The target was a recombinase family protein from Vagococcus, or possibly a single domain of it, and the design set against it was a 65-residue minibinder.

Target sequence: MGKKILGYVQQEANKKEMMGKSDFLFKPTKGLSKIANLQEFAAKSDEFILLTHSLDDLNLQLIQFFPILEALKDRDHVIRFVEQGLAEPLPHEVYFEILVELASSEKRTMQRRYEKSKIQAQAKGKTFGRPVIDERTIKQIQSLYMVERRSIREISQKCEVSVGTVHKYIKEVR

Starting binder sequence: QRRAFTEADEDELLRIFAAEFDDEDELEPYAPLAPKFVRRNPDLPRAVAETILQLLRQFFGSSSQ

Computed backbone of the complex, before any changes:
């Protein structure tokens, strides 16, 4: 007898399809963040085949997803997706491995961009004026907070943005 | 009409990946993904390459396409 399928769905629009394709739906714990609930869902991988709808349904940045993906990979488990995208469906294990590699590459890219920016600032001195924050800097702020567990003050100094800016963007991932 | 996925096809896909990004530092950590997964999945070379490209565009690419 094979494992039952436990489904995780975020968006109401996808709930009916997920109910049809899962034996049970995961019930989020009230008061936990989206990431904490997804971590609890992933912890069920010993008992269940884990199924989600799509990356769009989860609505996560890849760096937020990486610790969950890594923990599953370390246990030789996967999360399956109902919808993988526009291309032909891949075997679930192949799609999962691609996501793990993409997330690992993004973590490394963020580290490299931080080091490059630090070297340039040291060589030229600090630029004047308030910089326009871009999406990659926002991702770096969130990574330093969520993945590396840096303080708001450390993040402010590393990313060369105000403490208020750091606080603004870490609220999106809590 | 199917044909075998060659090293020339792989090089072309890598060149297309390079065109999706603004600079080499942005591409460097992702450049080996397509050939790595194509080699691991020789029965599905185009599906793997297209999925990787789609995911890269979704998460990291510019919105100007």
């Amino acid at each position: 007898m094979g494992k039952k399928i436990l489904g995780y769905v975020q968006q109401e629009a996808n709930k009916k399809e997920m109910m049809g394709k899962s034996d049970f739906l995961f019930k989020p714990t009230k008061g936990l963040s989206k990431i904490a609930n997804l971590q609890e869902f992933a912890a069920k991988s010993d008992e269940f085949i884990l199924l989600t709808h799509s990356l769009d349904d989860l609505n996560l940045q890849l760096i937020q997803f990486f610790p969950i993906l890594e923990a599953l990979k370390d246990r030789d488990h996967v999360i399956r997706f109902v919808e993988q995208g526009l291309a032909e469906p891949l075997p679930h294990e192949v799609y999962f491995e691609i996501l793990v590699e993409l997330a690992s590459s993004e973590k490394r890219t963020m580290q490299r961009r931080y080091e490059k920016s630090k070297i340039q600032a040291q060589a030229k001195g600090k630029t004047f004026g308030r910089p326009v924050i871009d999406e990659r800097t926002i991702k770096q702020i969130q990574s330093l907070y969520m993945v590396e567990r840096r303080s708001i003050r450390e993040i402010s100094q590393k990313c060369e943005v105000s403490v208020g800016t750091v606080h603004k963007y870490i609220k999106e991932v809590r | 009409q199917r044909r075998a996925f060659t090293e020339a096809d792989e090089d072309e896909l890598l060149r297309i990946f390079a065109a999706e990004f603004d600079d080499e530092d942005e591409l460097e950590p992702y450049a080996p993904l397509a050939p790595k997964f194509v080699r691991r999945n020789p029965d599905l070379p185009r599906a793997v390459a297209e999925t990787i490209l789609q995911l890269l565009r979704q998460f990291f690419g510019s919105s100007s396409q």

The starting site centered on a helical stretch of the target, where hydrophobic Tyr95, Ile98, Leu99 and Leu102 lay among acidic Glu97, Glu101 and Glu106. The binder covered this surface and the neighboring loop with its second and third helices. Nothing here was measured: the structures were predicted, and every binding outcome was inferred from them. Each variant was made from the best design so far, the current lead, and all substitutions were in the binder.

The first variant put phenylalanine in place of Leu27, a second-helix residue with no lasting target contact. It was superior by the score and became the current lead. Phe27 did not engage the target either, so the contacts left the gain unexplained.

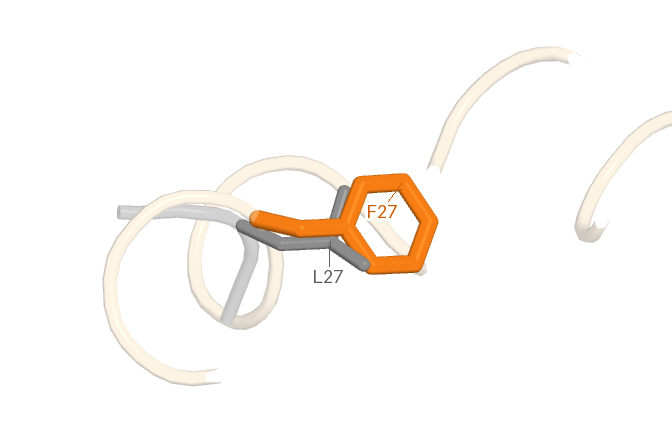
Phenylalanine in place of Leu27, with no target residue near enough to draw; close-ups show old side chains in gray, new ones in orange and target residues in blue. In every panel, a dashed line is a polar contact in that particular model; some don't hold up in repeat predictions, and the text doesn't count them.

The next variant combined leucine in place of Pro29, serine in place of Ala47 and tyrosine in place of Ile52. Pro29 had grazed target Ser105, Thr109 and Arg112, while in the third helix Ala47 met target Glu88 and Ile52 met target Ile98. Predicted binding diminished sharply, and no reliable pose emerged. A bulky tyrosine may have fitted poorly against Ile98, but no single substitution could be blamed.

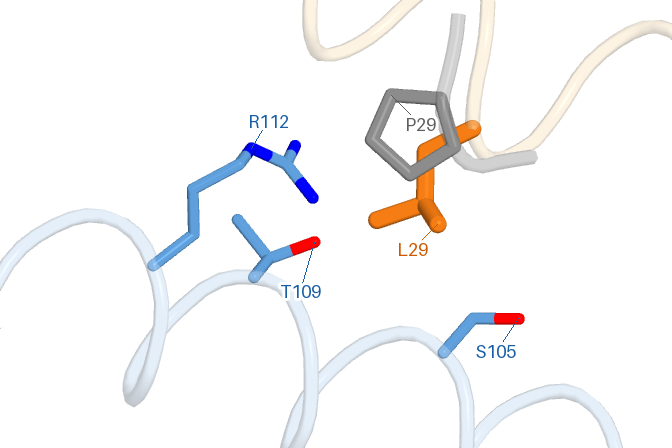
Leucine in place of Pro29, overlaid on the earlier pose beside target Ser105, Thr109 and Arg112.

Phenylalanine was then tried in place of Ala18, a first-helix residue without a stable target contact. This was expected to enhance affinity and was carried forward. The ring lay against target Gly164 and His167, and binder Glu7, Glu10 and Asp11 gained contacts with target Ser151, Arg153 and Ile152, respectively. Since glycine leaves its backbone exposed to a flat ring, Phe18 plausibly anchored the first helix on this second patch.

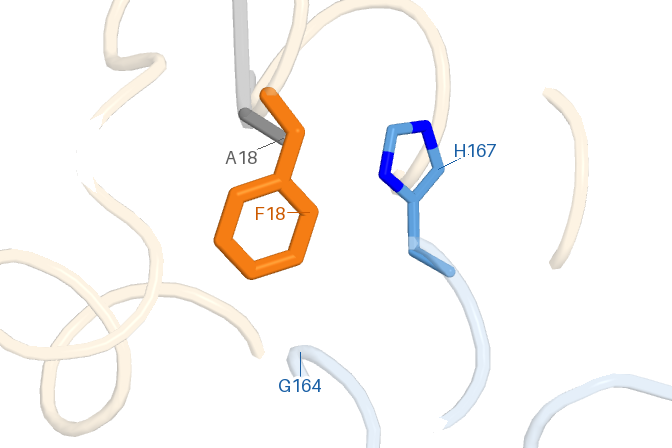
Phenylalanine in place of Ala18 near target Gly164 and His167, with the old binder overlaid on the new pose.

Arginine in place of Tyr30 altered a second-helix residue that rested on target Leu102, Ser105 and Glu106. The variant was far inferior by the score and could not be placed with confidence. Although arginine might have paired with Glu106, a flexible, charged chain was probably a poor replacement for the ring beside Leu102.

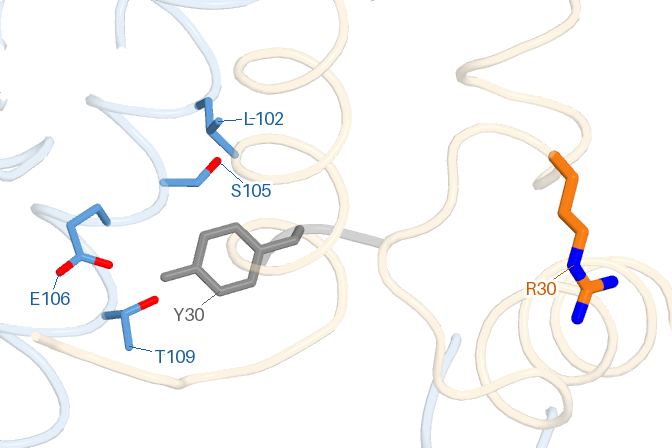
Arginine in place of Tyr30, overlaid on the earlier pose with target Leu102, Ser105, Glu106 and Thr109.

Another variant carried tyrosine in place of Asp25, glycine in place of Glu28 and phenylalanine in place of Tyr30. Asp25 had formed a salt bridge with target Arg130, Glu28 had hydrogen-bonded to the backbone of target Val163 and Gly164, and Tyr30 sat as before. Together they were expected to reduce affinity. Phe30 kept the tyrosine's contacts and Tyr25 turned to target Arg112 and Lys116, but Gly28 lost its hold, making the missing carboxylate a plausible, unproven cause.

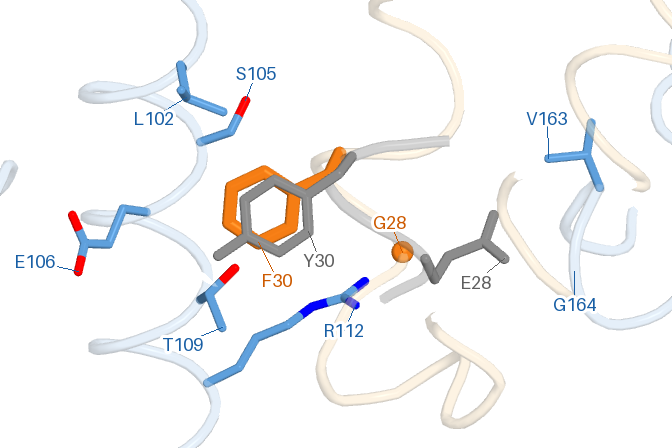
Phenylalanine in place of Tyr30 and glycine in place of Glu28, with target Leu102, Ser105, Glu106, Val163 and Gly164.

In the second helix, Glu24 lay against target Gly164 and Lys168 and paired with target Lys171. Isoleucine in place of this residue left predicted binding essentially unchanged, and the current lead stood. Ile24 kept only the Gly164 contact, suggesting that the salt bridge contributed little.

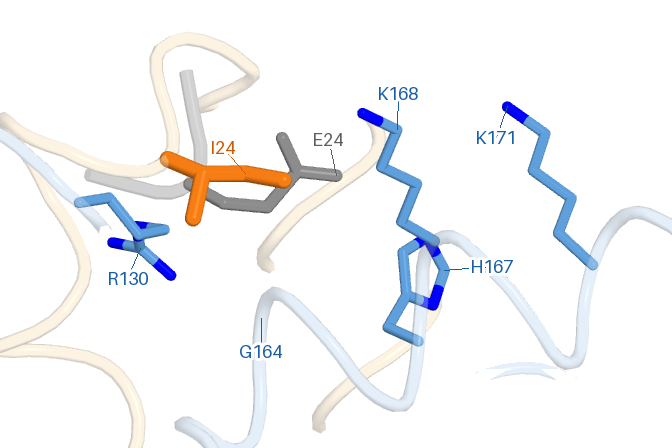
Isoleucine in place of Glu24, with target Gly164, His167, Lys168 and Lys171.

Isoleucine in place of Leu33, which touched target Glu101 and Leu102, was paired with arginine in place of Ser62, a loop residue with no persistent target contact. The pair was predicted to boost binding, and both were retained. Ile33 kept the same partners and Arg62 found none, while target Leu102 exchanged contacts with binder Tyr30 and Phe59 for one with binder Leu55. Repacking may have helped, though neither substitution was tested alone.

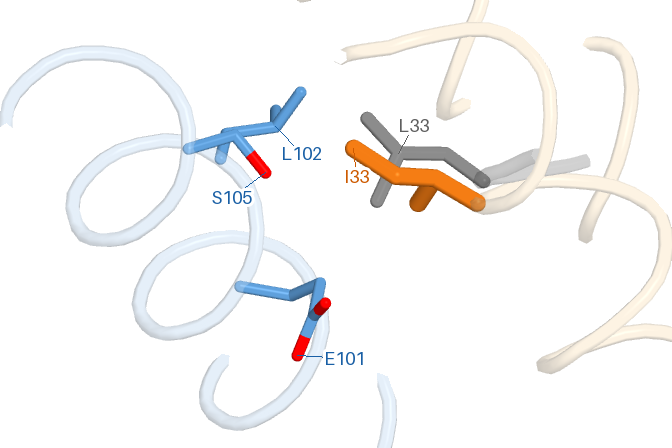
Isoleucine in place of Leu33, with target Glu101, Leu102 and Ser105.

The following variant had tyrosine in place of Leu44, valine in place of Leu56 and phenylalanine in place of Gln58. Leu44, in a loop, had touched target Pro91; in the third helix, Leu56 met target Leu102, and Gln58 met target Leu55 and hydrogen-bonded to target Asp56. It proved inferior by the score. Tyr44 added target Leu90, but the shorter Val56 hardly reached Leu102 and Phe58 could not supply the hydrogen bond, either of which might have been costly.

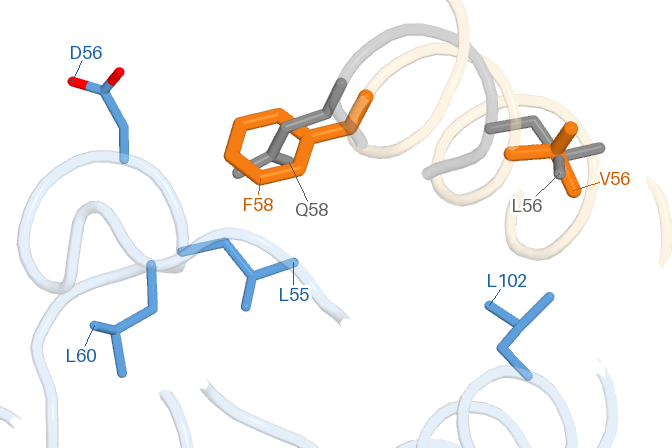
Phenylalanine in place of Gln58 and valine in place of Leu56, with target Leu55, Asp56, Leu60 and Leu102.

Tyrosine in place of Leu44, the neighbor of target Pro91, was also examined alone. It was predicted to diminish binding. The ring again touched target Leu90 and Pro91, so the contacts offered no clear reason, but this substitution may have contributed to the preceding loss.

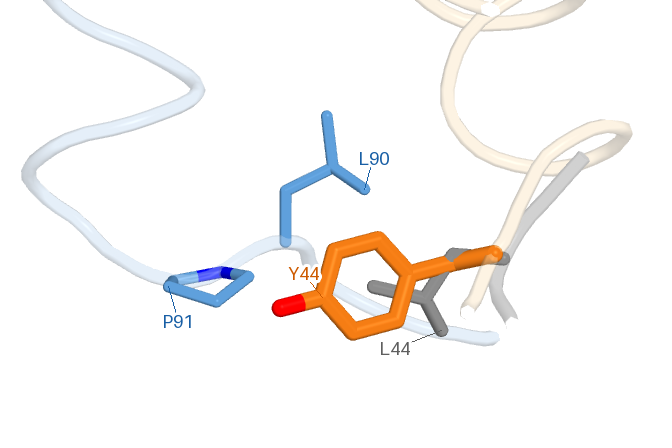
Tyrosine in place of Leu44, with target Leu90 and Pro91.

Tryptophan in place of Glu24 was combined with threonine in place of Pro29. Glu24 had engaged target Gly164, His167, Lys168 and Lys171, and Pro29 still only skimmed the target. A large reduction in affinity was expected. Trp24 settled against target Arg130, Gly164 and Thr165, and Thr29 hydrogen-bonded to target Arg112, but binder Glu7, Asp11 and Leu14 lost contacts with target Ser151 and Ile152. The new interactions apparently came at the first helix's expense.

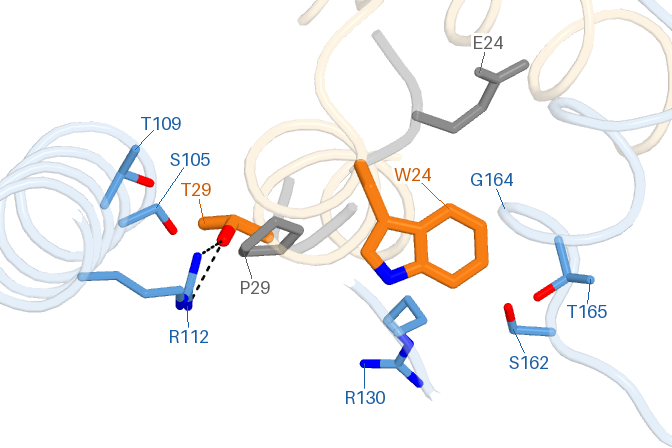
Tryptophan in place of Glu24 and threonine in place of Pro29 near target Ser105, Arg112, Arg130, Gly164 and Thr165, with the old binder overlaid on the new pose.

Next came tyrosine in place of Arg15, which brushed target His167 from the first helix, and phenylalanine in place of Ile33, which met target Glu101 and Leu102. By the score, the result was greatly inferior. Tyr15 reached target His167, Lys171 and Arg174, and Phe33 added target Ser105. Crowding at position 33 was conceivable, but these broader contacts did not explain the loss.

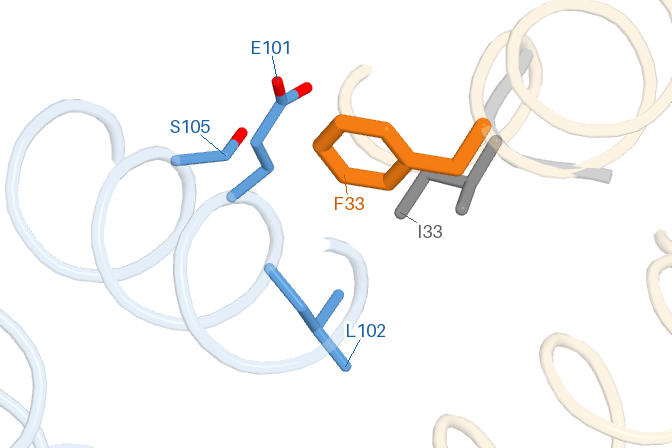
Phenylalanine in place of Ile33, with target Glu101, Leu102 and Ser105.

Proline in place of Glu24 revisited the residue facing target Gly164, His167, Lys168 and Lys171. This was expected to reduce affinity. Pro24 made only a glancing contact with Gly164. Because isoleucine had been tolerated, backbone restriction or poorer packing seemed likelier causes than the lost charge.

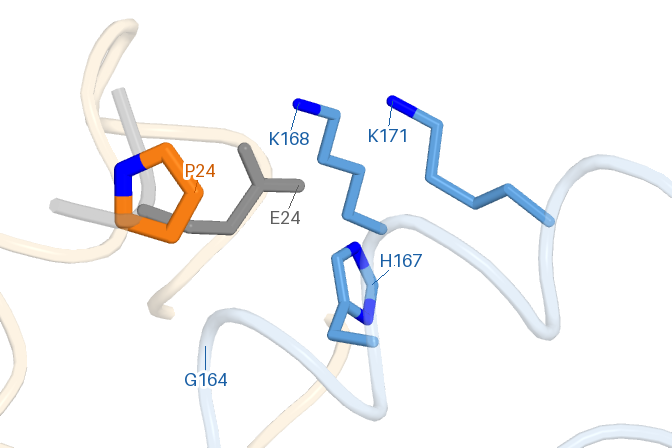
Proline in place of Glu24, with target Gly164, His167, Lys168 and Lys171.

A further variant placed a substitution in each helix: tryptophan in place of Glu10, lysine in place of Glu28 and tyrosine in place of Gln54. Glu10 had paired with target Arg153, Glu28 had bonded to the target backbone at Val163 and Gly164, and Gln54 had touched target Leu86. Predicted binding diminished. The pose shifted, and although Tyr54 met target Gly85 and Leu86, Trp10 and Lys28 both disengaged. Lysine cannot accept backbone hydrogen bonds as glutamate does, and losing both carboxylates probably loosened the second patch.

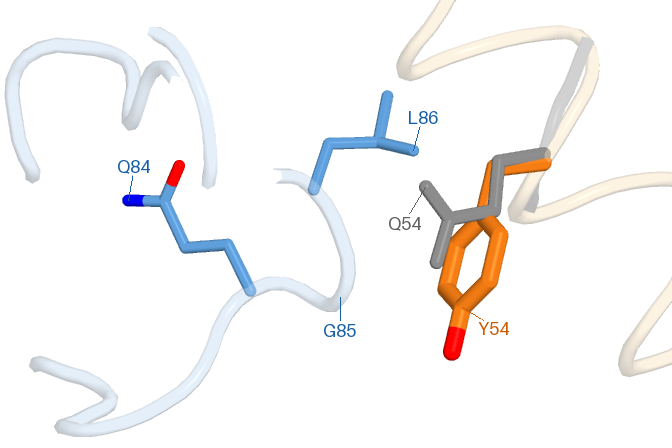
Tyrosine in place of Gln54, with target Gln84, Gly85 and Leu86.

Leucine was introduced in place of Phe37, whose ring extended from the second helix over target Glu97, Ile98 and Glu101. This single substitution was predicted to diminish binding greatly. Leu37 kept those partners and binder Arg40 gained salt bridges to both glutamates, but binder Val48 left target Leu90. The broad aromatic face presumably provided packing that neither leucine nor added charge pairs could replace.

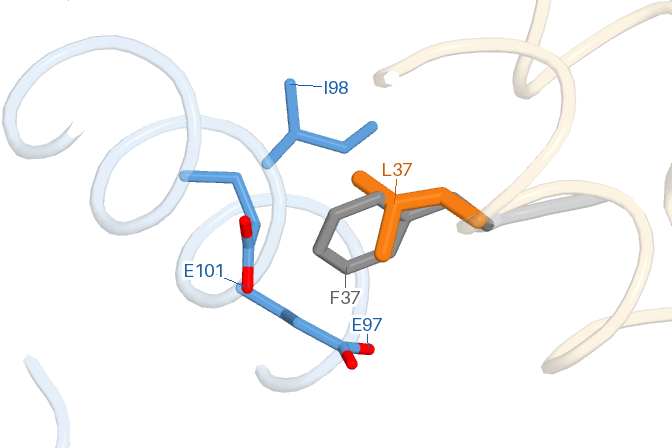
Leucine in place of Phe37, with target Glu97, Ile98 and Glu101.

Aspartate in place of Glu7 shortened a loop residue that hydrogen-bonded to target Ser151 and lay near the like charge of target Glu154. The variant was about equal by the score and was not adopted. Asp7 traded the hydrogen bond for a salt bridge with target Arg153 while staying near Glu154, perhaps an even exchange.

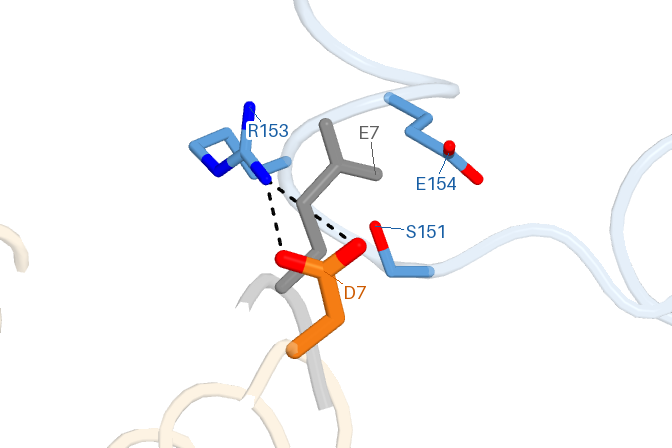
Aspartate in place of Glu7, with target Ser151, Arg153 and Glu154.

Tryptophan in place of Glu7 was then joined by tyrosine in place of Leu14 and glutamate in place of Asp25. The original residues had contacted target Ser151, Ile152 and Arg130, respectively. The combination was expected to enhance affinity and became the current lead. Tyr14 spanned target Ile152 and Val163, Phe18 also reached Val163, and Glu25 paired with target Lys116. Trp7 held no target contact but removed the repulsion from Glu154. Fuller hydrophobic coverage and charge relief could both have helped.

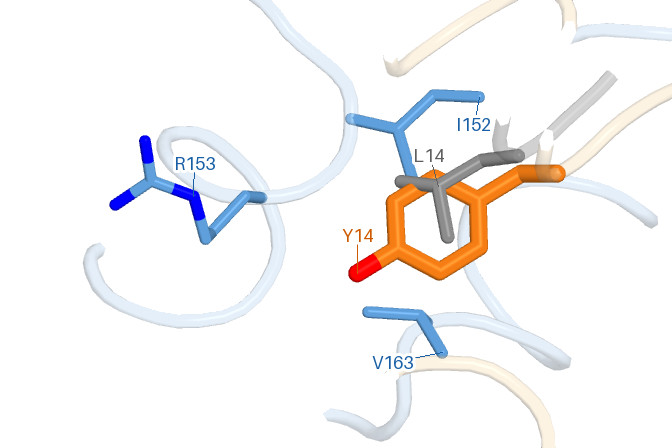
Tyrosine in place of Leu14, with target Ile152, Arg153 and Val163.

Leucine in place of Ala47, beside target Glu88, was tested with phenylalanine in place of Gln58, the hydrogen-bond partner of target Asp56. Expected affinity was much reduced, and the prediction gave no dependable pose. Added bulk facing these acidic residues may have unseated the third helix, although Phe58 had not abolished the pose in an earlier variant.

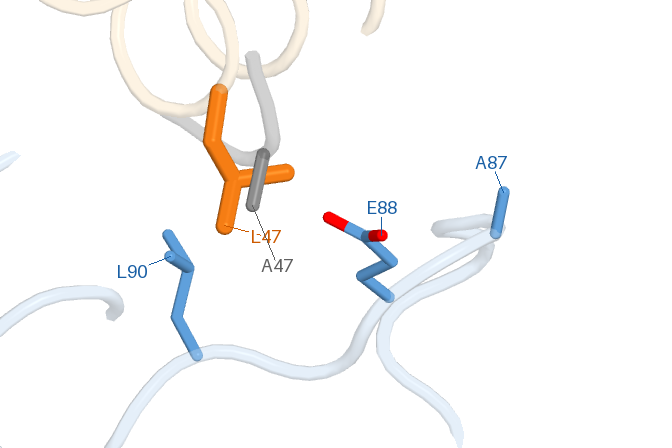
Leucine in place of Ala47, with target Ala87, Glu88 and Leu90.

Another variant brought together leucine in place of Tyr14, valine in place of Phe37 and leucine in place of Ala47. Tyr14 had covered target Ile152 and Val163, Phe37 target Glu97, Ile98 and Glu101, and Ala47 target Glu88. It was inferior by the score. Leu14 lost Val163 and Val37 lost Glu101, while Leu47 reached target Leu90 as binder Val48 left it. Removing two rings was a likely cause, consistent with the earlier result at position 37, though their effects were not separated.

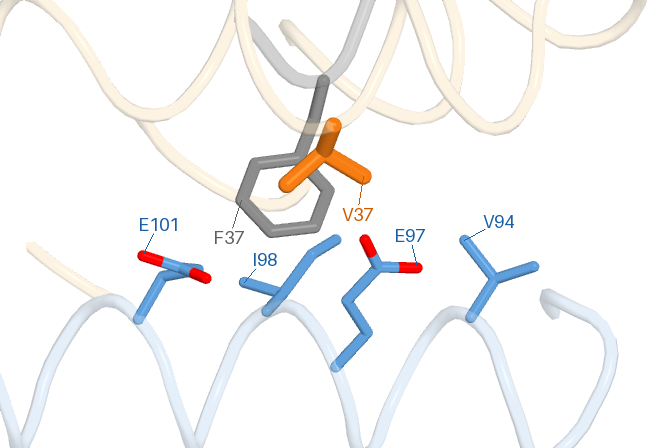
Valine in place of Phe37, with target Val94, Glu97, Ile98 and Glu101.

The best design overall therefore differed from the start by Trp7, Tyr14, Phe18, Glu25, Phe27, Ile33 and Arg62. It was far superior by the score, and its interface was predicted with confidence.

Final binder sequence: QRRAFTWADEDELYRIFFAEFDDEEEFEPYAPIAPKFVRRNPDLPRAVAETILQLLRQFFGRSSQ

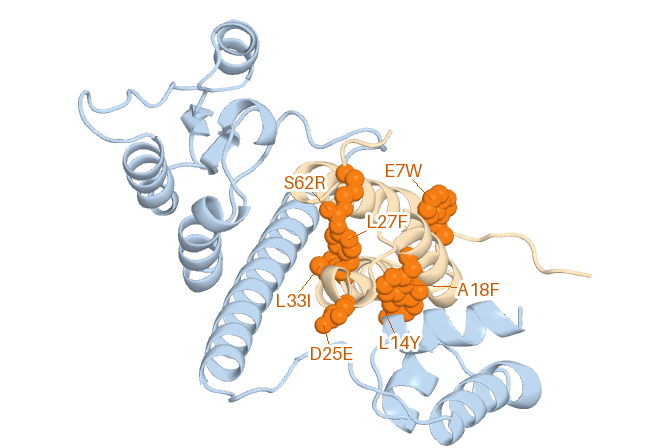
The final complex, with the target in pale blue, the binder in pale orange and side chains differing from the start as orange spheres.

The predictions favored a binder that covered two patches. On the first, they favored aromatic rings at binder position 37, over target Glu97, Ile98 and Glu101, and position 30, beside target Ser105 and Glu106. Aliphatic side chains at binder positions 33, 52, 55 and 56 covered target Ile98, Leu99 and Leu102, and leucine was preferred to tyrosine at position 44. On the second patch, the clearest support was for binder Phe18 against target Gly164 and His167. Evidence from combined substitutions also favored binder Tyr14 over target Ile152 and Val163, Glu28 against the target backbone and Glu10 beside target Arg153, along with a small residue at position 47 and a hydrogen-bonding one at 58. Phe27 was favored for reasons the interface did not reveal.

The predictions argued against shrinking binder Phe37, placing arginine at position 30 or proline at 24 and, less certainly, enlarging position 33 or replacing Pro29. Extra contacts and salt bridges were not dependable gains, particularly where aromatic packing or the hold of the first helix was given up.